# Minibinder mutations against human Scribble

The target is human Protein scribble homolog.

Target sequence: GPLGSSAPSVKGVSFDQANNLLIEPARIEEEELTLTILRQTGGLGISIAGGKGSTPYKGDDEGIFISRVSEEGPAARAGVRVGDKLLEVNGVALQGAEHHEAVEALRGAGTAVQMRVWRERM

Starting binder sequence: MKMRILPADENHIWDRFDTMEDFLLFVKDADEPVKKYGMKLQEYYDFDLGAFFILTARADLEIVKEVRRQG

Co-folded model of the target and the binder:
Amino acid sequence: GPLGSSAPSVKGVSFDQANNLLIEPARIEEEELTLTILRQTGGLGISIAGGKGSTPYKGDDEGIFISRVSEEGPAARAGVRVGDKLLEVNGVALQGAEHHEAVEALRGAGTAVQMRVWRERM
Amino acid sequence: MKMRILPADENHIWDRFDTMEDFLLFVKDADEPVKKYGMKLQEYYDFDLGAFFILTARADLEIVKEVRRQG
């Protein structure tokens, strides 16, 4: 058989202990955020995954998700996080978008990229 | 929980596409095996590299190869 490639790891569990004495099950908080990425030079500092008709990034959700954020890039400075579900870019809704449509929307967004995202916290 | 997408390993292959046209041609060629055999394609775009990436399970890739051989 062909030679393999390296495999990364998967992790993530969070708890809210400051104002809640119930530790299990994990608490999930959800919020919608509007974040603005200001491009200066170089790229946006993100990758996206998902889209209608592709393998879902998360569960059965065929939405568009942020799959990588460069630690010191413009998206990170704007508060973008891995796992954010991208709902809208500069007024263009991405509900039901195929992967390439989301790519085109972000490529065309210019120097101020305003995103509405749905975020879950554990 | 949050999950990170895994790079290629023994059971998966990454394909990189530098243009939209090449990406869409690959996705089009895989359309029938996906519908018929339940093959899964994990589609990504990196805005720093300017490229599409597809992570494909090797089992799914063998199905695509077989369909292409049959014509």
């Amino acid at each position: 058989g062909p030679l393999g490639s390296s495999a990364p790891s998967v992790k993530g569990v969070s708890f809210d202990q400051a104002n809640n004495l119930l530790i299990e099950p994990a608490r999930i908080e959800e919020e919608e955020l509007t974040l603005t990425i200001l491009r200066q030079t170089g790229g946006l500092g993100i990758s996206i995954a998902g889209g209608k008709g592709s393998t879902p990034y998360k569960g059965d959700d065929e939405g568009i998700f942020i799959s990588r954020v460069s630690e010191e890039g413009p998206a990170a400075r704007a508060g973008v996080r891995v796992g954010d579900k991208l709902l809208e870019v500069n007024g263009v809704a991405l509900q039901g978008a195929e992967h390439h449509e989301a790519v085109e929307a972000l490529r065309g967004a210019g120097t101020a990229v305003q995103m509405r995202v749905w975020r879950e916290r554990m | 929980m949050k999950m990170r997408i895994l790079p290629a390993d023994e059971n998966h292959i990454w394909d990189r596409f530098d243009t939209m046209e090449d990406f869409l041609l690959f996705v089009k060629d895989a359309d029938e095996p996906v519908k018929k055999y339940g093959m899964k394609l994990q589609e990504y775009y990196d805005f720093d590299l300017g490229a599409f990436f597809i992570l494909t399970a090797r089992a799914d890739l063998e199905i695509v190869k077989e369909v292409r051989r049959q014509g």

Every structure and binding effect described here is a computed prediction, not a measurement.

## Mutant 1: p.Asp29Leu

Binder Asp29, in the first helix, has no lasting contact with the target. How does leucine here compare with the starting design, the first incumbent?

Prediction: The mutation is predicted to be beneficial, and this mutant becomes the incumbent. Leu29 also stays clear of the target, but the binder shifts and its Tyr44 now meets target Tyr57. Any benefit is probably indirect, perhaps because leucine suits a helix better than aspartate does.

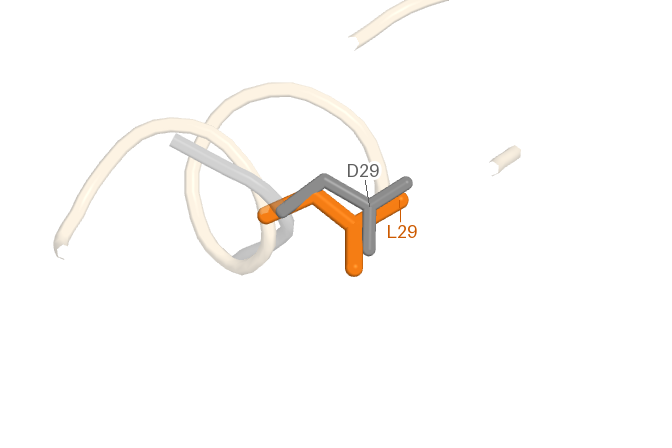
Close-up of p.Asp29Leu, with the old side chain gray and the new one orange; target residues, blue in these close-ups, are too distant to appear here. Throughout, dashed lines are the polar contacts of just the one model drawn; some don't hold up in repeat predictions, and the text doesn't count them.

## Mutant 2: p.Lys2Ile + p.Phe52Leu

Binder Lys2 lies in a loop off the interface, while Phe52, in the fourth strand, rests against target His99 and Val103. What happens when both become aliphatic?

Prediction: The pair is predicted to be strongly deleterious. The binder can no longer be placed reliably on the target. Losing the ring that covers target His99 and Val103 is a plausible cause, though neither mutation is tested alone.

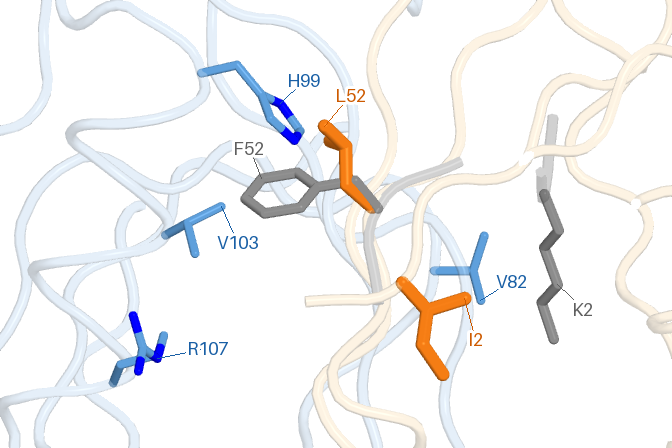
Close-up of p.Lys2Ile + p.Phe52Leu with target Val82, His99, Val103 and Arg107.

## Mutant 3: p.Asp48Leu

Binder loop residue Asp48 forms a salt bridge with target Arg68 and hydrogen bonds with target Ser70 and the backbone of Leu44 and Gly45. Can similarly shaped leucine stand in?

Prediction: Leucine is predicted to be strongly deleterious, leaving no trustworthy bound arrangement. A hydrocarbon side chain probably suits this polar site poorly, since it would screen the target's polar groups from water while offering them no partner.

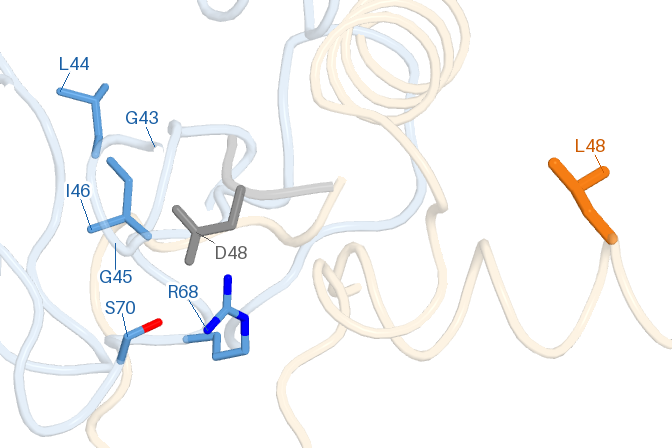
The p.Asp48Leu mutant overlaid on the incumbent's pose, near target Leu44, Gly45, Arg68 and Ser70.

## Mutant 4: p.Glu43Asp + p.Tyr45Val

In the binder's third strand, Glu43 pairs backbones with target Gly50 and contacts Ser54 and His99. Binder Tyr45 pairs with target Ile48, lies against Val103 and Arg107, and hydrogen-bonds to that arginine. What does shortening both side chains do?

Prediction: The combination is predicted to be highly deleterious, and the binder's position becomes uncertain. Valine favors strands but may be too small to cover the surface under tyrosine. The shorter reach of aspartate could also contribute.

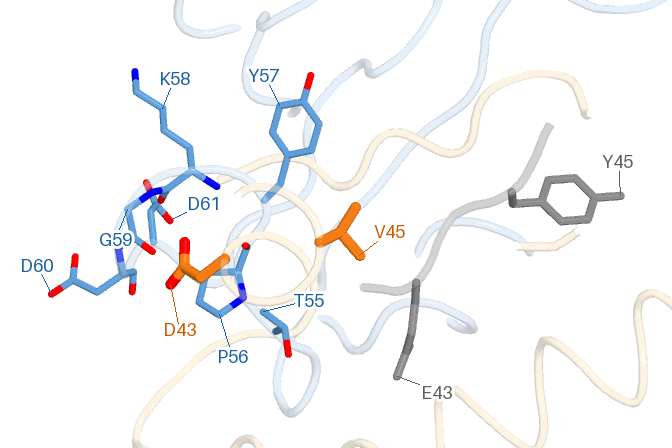
The p.Glu43Asp + p.Tyr45Val mutant overlaid on the incumbent's pose, with target Thr55 through Asp61.

## Mutant 5: p.Tyr45Gln + p.Phe52Asp

Between them, binder Tyr45 and Phe52 cover His99, Val103 and Arg107 on the target's helix. How do polar replacements fare?

Prediction: They are predicted to be strongly deleterious, and no dependable complex emerges. Removing both rings probably strips away the packing around target Val103, whose nonpolar surface is also a poor neighbor for aspartate. The two effects cannot be separated here.

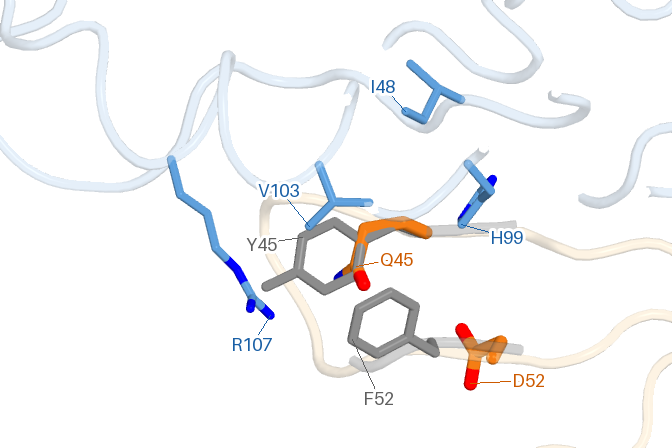
Close-up of p.Tyr45Gln + p.Phe52Asp with target Ile48, His99, Val103 and Arg107.

## Mutant 6: p.Arg4Lys + p.Phe23Leu

Binder Arg4, in the first strand, grazes target Ser67 and Arg68. Binder Phe23, in the first helix, leans on target His99. What follows from keeping the charge of one and the hydrophobicity of the other?

Prediction: Conservative as it looks, this mutant is predicted to be strongly deleterious. Lys4 has no lasting target contact, and Leu23 only brushes target His99. Binder Gln42 leaves target Thr55, while binder Phe47 gains target Val103. A flat ring may matter at position 23, but these small changes do not clearly explain so large an effect.

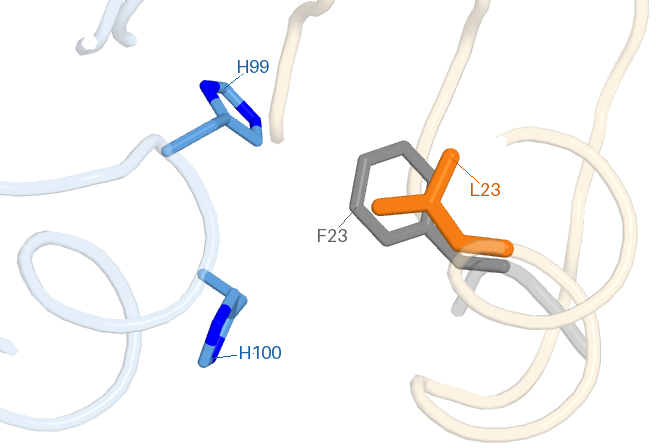
Close-up of p.Phe23Leu with target His99 and His100.

## Mutant 7: p.Met3Gln + p.Ile5Thr

Binder Met3, in a loop, and Ile5, in the first strand, make glancing contact with target Arg68 and Ser67, respectively. What if both become polar?

Prediction: The change is predicted to be severely deleterious, with no reliable placement of the binder. Such faint contacts hardly account for this. The hydrophobic side chains may instead support the binder's own fold.

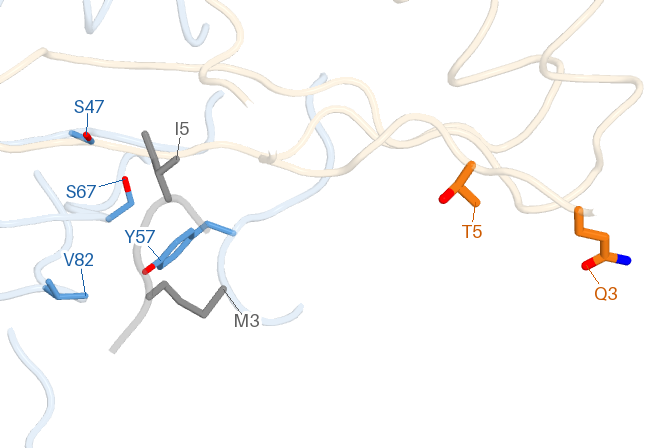
The p.Met3Gln + p.Ile5Thr mutant overlaid on the incumbent's pose, with target Ser47, Tyr57, Ser67 and Val82.

## Mutant 8: p.Phe23Tyr + p.Tyr45Gln

Binder Phe23 touches target His99, and the ring of binder Tyr45 lies along target Val103 and Arg107. What comes of adding a hydroxyl to the first and replacing the second with glutamine?

Prediction: Together the mutations are predicted to be strongly deleterious. The bound geometry is again uncertain. Gln45 is shared with mutant 5, which casts suspicion on the lost ring, although crowding by Tyr23 remains possible.

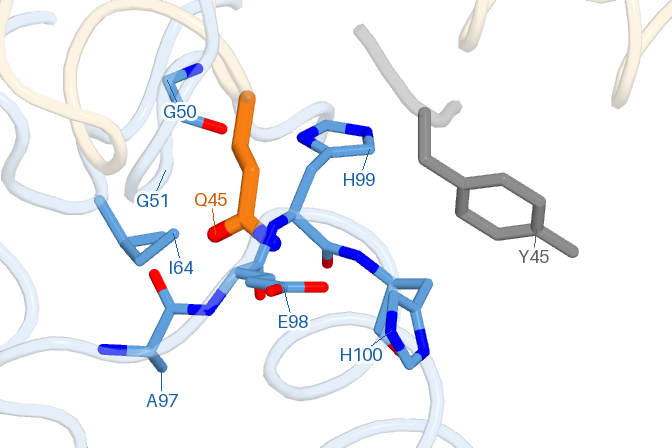
Close-up of p.Tyr45Gln, overlaid on the incumbent's pose, with target residues including Gly50, Ile64, His99 and His100.

## Mutant 9: p.Met3Tyr + p.Phe47Trp

Binder Met3 skims target Arg68. Binder loop residue Phe47 sits in a hydrophobic pocket of target Leu44, Ile46, Ile48 and Leu106, pairing backbones with Ile46. How are larger side chains received?

Prediction: This mutant is predicted to be highly deleterious. Trp47 keeps the pocket contacts and adds target Val103, as does binder Met20. However, Tyr3 makes no lasting contact, and binder Asp48 loses its hydrogen bond to the target's Leu44 backbone. The indole may strain the loop, or Tyr3 may disturb the fold; added contact need not mean better fit.

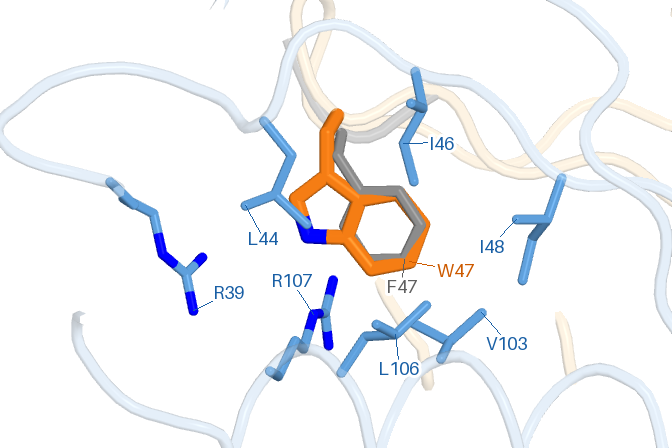
Close-up of p.Phe47Trp with target residues including Leu44, Ile46, Ile48, Val103 and Leu106.

## Mutant 10: p.Lys2Glu + p.Asp15Leu

Neither binder Lys2, in a loop, nor Asp15, in the second strand, holds a contact with the target. What is the effect of reversing one charge and removing the other?

Prediction: The pair is predicted to be strongly beneficial and joins p.Asp29Leu in the new incumbent. Glu2 and Leu15 also stay off the target, so direct contacts do not explain the gain. Leucine may stabilize the strand better than aspartate, or Glu2 may improve local charge balance, but neither can be credited alone.

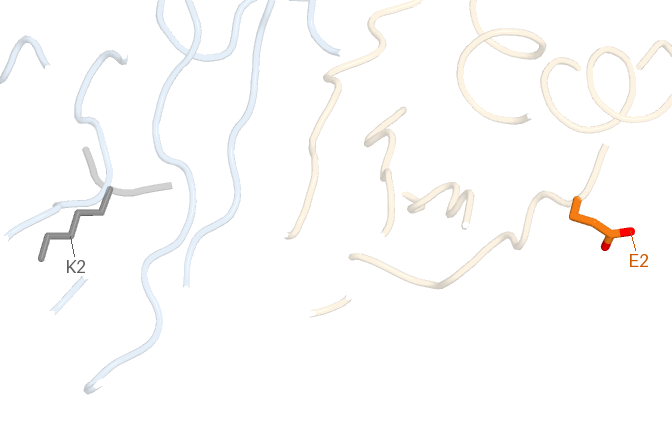
Close-up of p.Lys2Glu, with the previous binder overlaid on the new pose and no target residue near enough to draw.

## Mutant 11: p.Lys40Gln

Binder loop residue Lys40 rests against target Thr55. Does exchanging it for uncharged glutamine matter?

Prediction: The exchange is predicted to be neutral, so the incumbent stays. Gln40 touches the same threonine, suggesting that this contact does not need a positive charge.

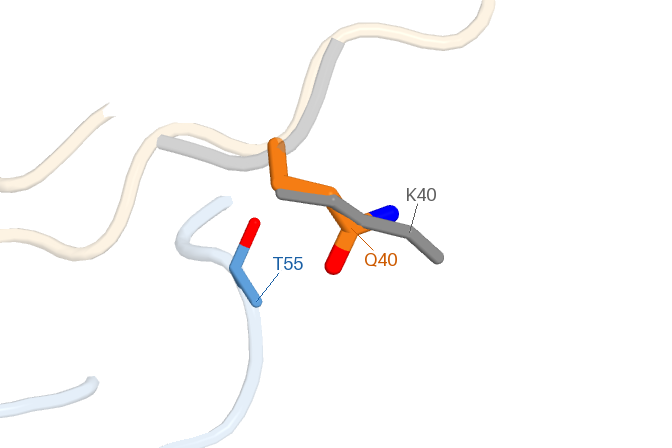
Close-up of p.Lys40Gln with target Thr55.

## Mutant 12: p.Glu43Tyr

Binder Glu43 pairs backbones with target Gly50 and lies against Ser54 and His99. How does an aromatic ring do in its place?

Prediction: Tyrosine is predicted to be neutral and is not kept. It preserves those contacts, reaches target Gly53 and forms a hydrogen bond from its backbone to target Ser54. The position seems to have room for a ring and no particular need for an acid.

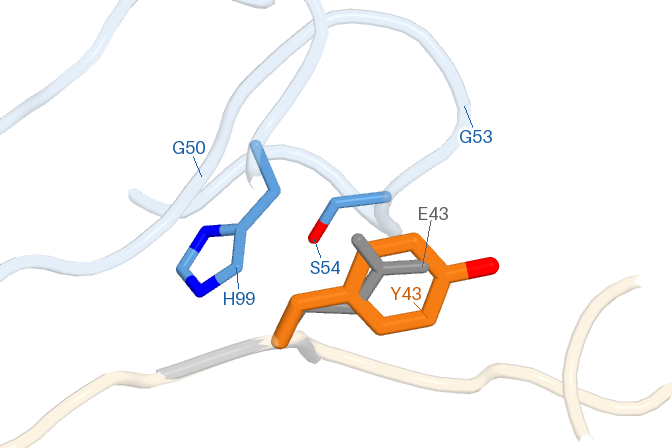
Close-up of p.Glu43Tyr with target Gly50, Gly53, Ser54 and His99.

## Mutant 13: p.Met39Gln + p.Glu43Asn

Binder loop residue Met39 just reaches target Thr55, while binder Glu43 meets target Gly50, Ser54 and His99. What happens with amide side chains at both positions?

Prediction: The result is predicted to be strongly deleterious. Asn43 retains the old contacts, but Gln39 has no lasting one. Binder Lys40 gains a hydrogen bond from its backbone to target Thr55, and binder Gln42 loses its bond to the target's Pro56 backbone. Methionine may help organize this loop, or asparagine may suit the strand poorly; the contacts do not settle which.

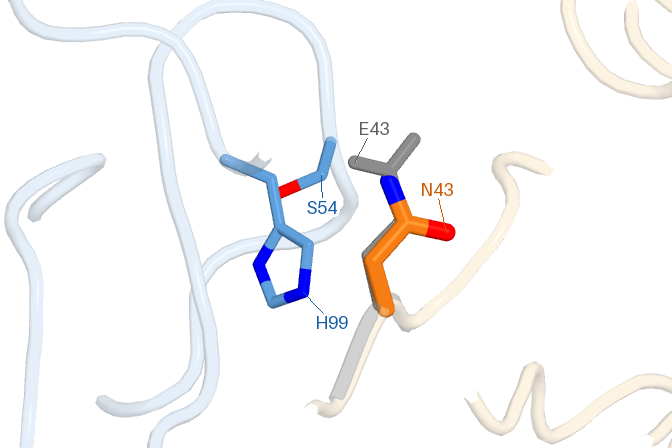
Close-up of p.Glu43Asn with target Ser54 and His99.

## Mutant 14: p.Tyr44Arg + p.Asp48His

Binder Tyr44, in the third strand, covers target Ala49, Tyr57 and Ser67, and its backbone bonds to His99. Binder Asp48 engages target Leu44, Gly45, Arg68 and Ser70. How do arginine and histidine compare?

Prediction: The pair is predicted to be neutral, leaving the incumbent in place. Arg44 loses only target Tyr57, while His48 gives up the polar network and merely grazes target Ile46 and Arg68. That network thus appears dispensable in this setting. Histidine may be polar enough for the site, or Arg44 may compensate.

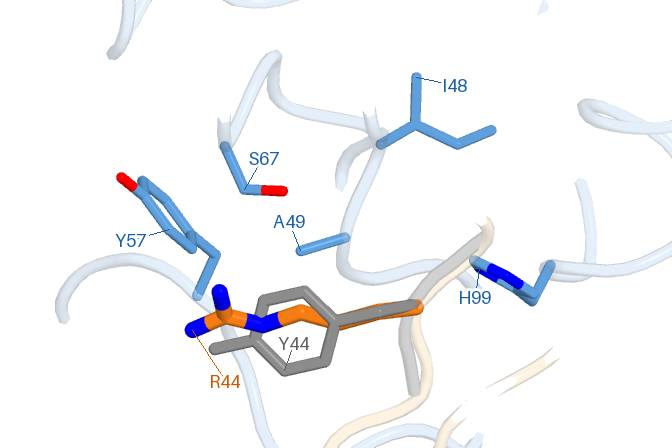
Close-up of p.Tyr44Arg with target Ile48, Ala49, Tyr57, Ser67 and His99.

## Mutant 15: p.Phe47Tyr + p.Phe52Tyr

Binder Phe47 occupies the target's hydrophobic pocket, and binder Phe52 covers target His99 and Val103. What does a hydroxyl on each ring do?

Prediction: The additions are predicted to be neutral and are not carried forward. Tyr47 stays in the pocket, reaches target Val103 and Arg107, and hydrogen-bonds to the Val103 backbone. Tyr52 adds target His100. Meanwhile, binder Met20 and Tyr45 lose packing against target Glu104 and Arg107, respectively, so gains and losses may cancel.

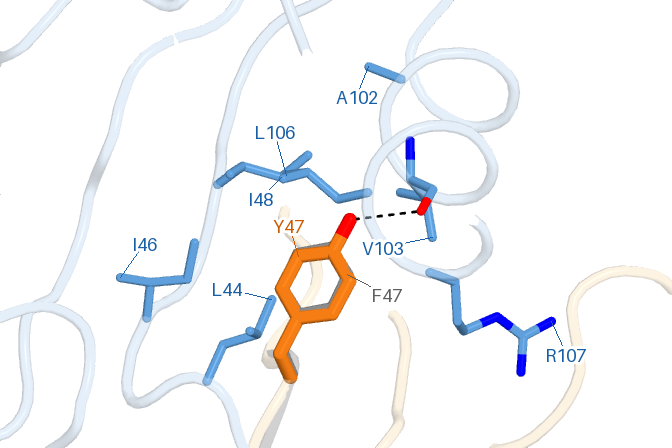
Close-up of p.Phe47Tyr with target residues including Leu44, Ile46, Val103, Leu106 and Arg107.

## Mutant 16: p.Phe23His + p.Tyr45Phe

Binder Phe23 contacts target His99. Binder Tyr45 lies against target Val103 and Arg107 and makes hydrogen bonds with Ile48, His99 and Arg107. What if the first ring becomes more polar and the second less so?

Prediction: This mutant is predicted to be neutral, and the incumbent stands. His23 has only slight contact with target His99. Phe45 keeps its packing and its backbone pairing with target Ile48, but loses the other hydrogen bonds. Taken with the valine and glutamine mutants, this suggests that the ring at position 45 matters more than its hydroxyl.

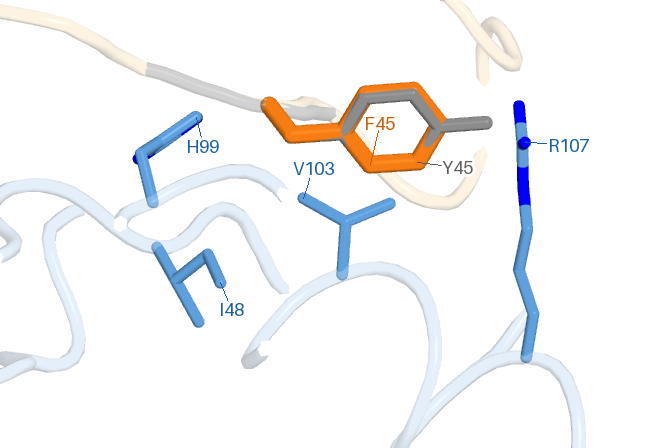
Close-up of p.Tyr45Phe with target Ile48, His99, Val103 and Arg107.

## Mutant 17: p.Tyr44Met

The ring of binder Tyr44 spans target Ala49, Tyr57 and Ser67. How does flexible methionine perform there?

Prediction: Methionine is predicted to be neutral and is not adopted. It keeps the contact with target Ala49 and the backbone bond to His99, but leaves Tyr57 and Ser67. Binder Phe47 gains target Val103. Broad aromatic coverage seems optional at position 44.

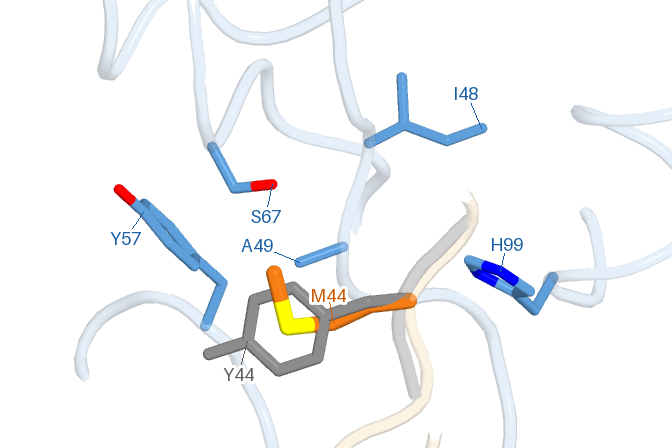
Close-up of p.Tyr44Met with target Ile48, Ala49, Tyr57, Ser67 and His99.

## Mutant 18: p.Gln42Leu + p.Glu43His

Binder Gln42, in the third strand, touches target Thr55 and hydrogen-bonds to the Pro56 backbone. Its neighbor Glu43 meets target Gly50, Ser54 and His99. What do leucine and histidine change?

Prediction: Their joint effect is predicted to be neutral, so the incumbent remains. Leu42 stays on target Thr55 and trades the hydrogen bond for contact with Tyr57. His43 keeps the old contacts and adds a bond from its backbone to target Ser54. Nonpolar packing may make up for the lost polar link.

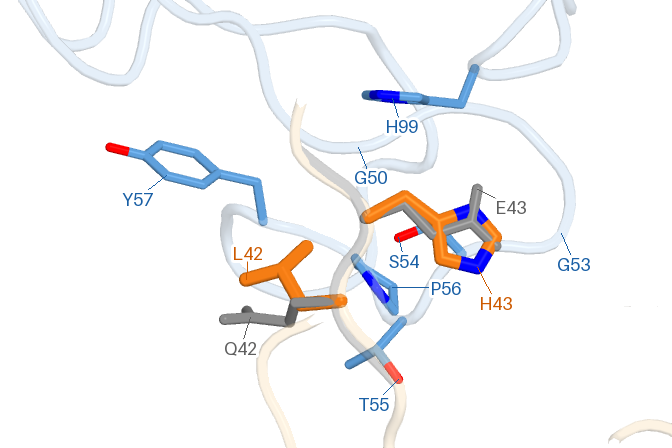
Close-up of p.Gln42Leu + p.Glu43His with target residues including Gly50, Ser54, Thr55, Tyr57 and His99.

## Mutant 19: p.Asp48Met

Binder Asp48 links to target Arg68, Ser70 and the backbone of Leu44 and Gly45. Can a long, unbranched methionine take its place?

Prediction: The mutation is predicted to be strongly deleterious, and the model cannot settle on a bound arrangement. Since leucine behaves likewise while histidine is tolerated alongside Arg44, the likely problem is a nonpolar side chain at a polar site, more than lost charge alone.

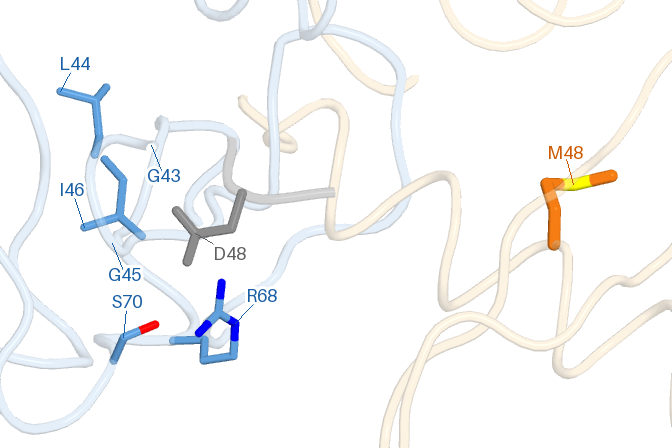
The p.Asp48Met mutant overlaid on the incumbent's pose, near target Leu44, Gly45, Arg68 and Ser70.

## The final incumbent: p.Lys2Glu + p.Asp15Leu + p.Asp29Leu

Mutant 10 ranks best overall. Relative to the start, its mutations together are predicted to be strongly beneficial, although none makes lasting contact with the target.

Final binder sequence: MEMRILPADENHIWLRFDTMEDFLLFVKLADEPVKKYGMKLQEYYDFDLGAFFILTARADLEIVKEVRRQG

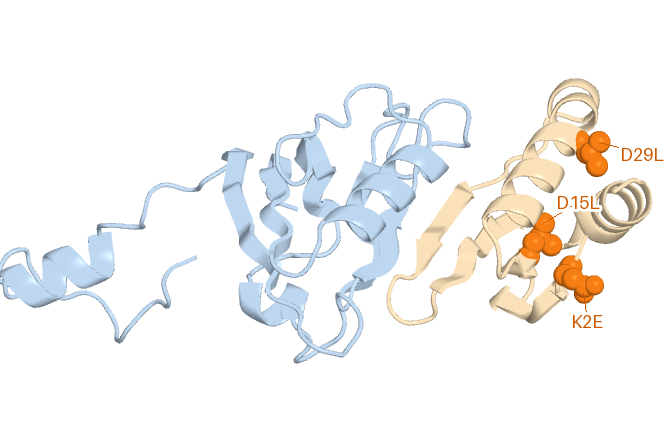
The whole final complex, with the target pale blue, the binder pale orange and side chains that differ from the start as orange spheres.

## What the target wants from a binder

The predictions favor a binder whose residues 41 to 47 form backbone hydrogen bonds with target Thr55, Gly50, Ile48 and Ile46. Binder position 47 fills the hydrophobic pocket with phenylalanine or tyrosine. Aromatic rings at 45 and 52 cover the target's helix around Val103, supported by binder Met20, Leu24 and a ring at 23. At binder position 48, aspartate matches the polar site beside target Arg68, which also forms a salt bridge with binder Asp46. Binder positions 40, 42, 43 and 44 accept more varied side chains.

The clearest thing to avoid is leucine or methionine at 48. Paired mutations also argue, less directly, against removing the rings at 23, 45 or 52, placing tryptophan at 47, shortening 43 to aspartate or asparagine, and making 3, 5 or 39 polar. The predictions favor keeping this interface intact and combining it with Glu2, Leu15 and Leu29, which may support the fold behind it.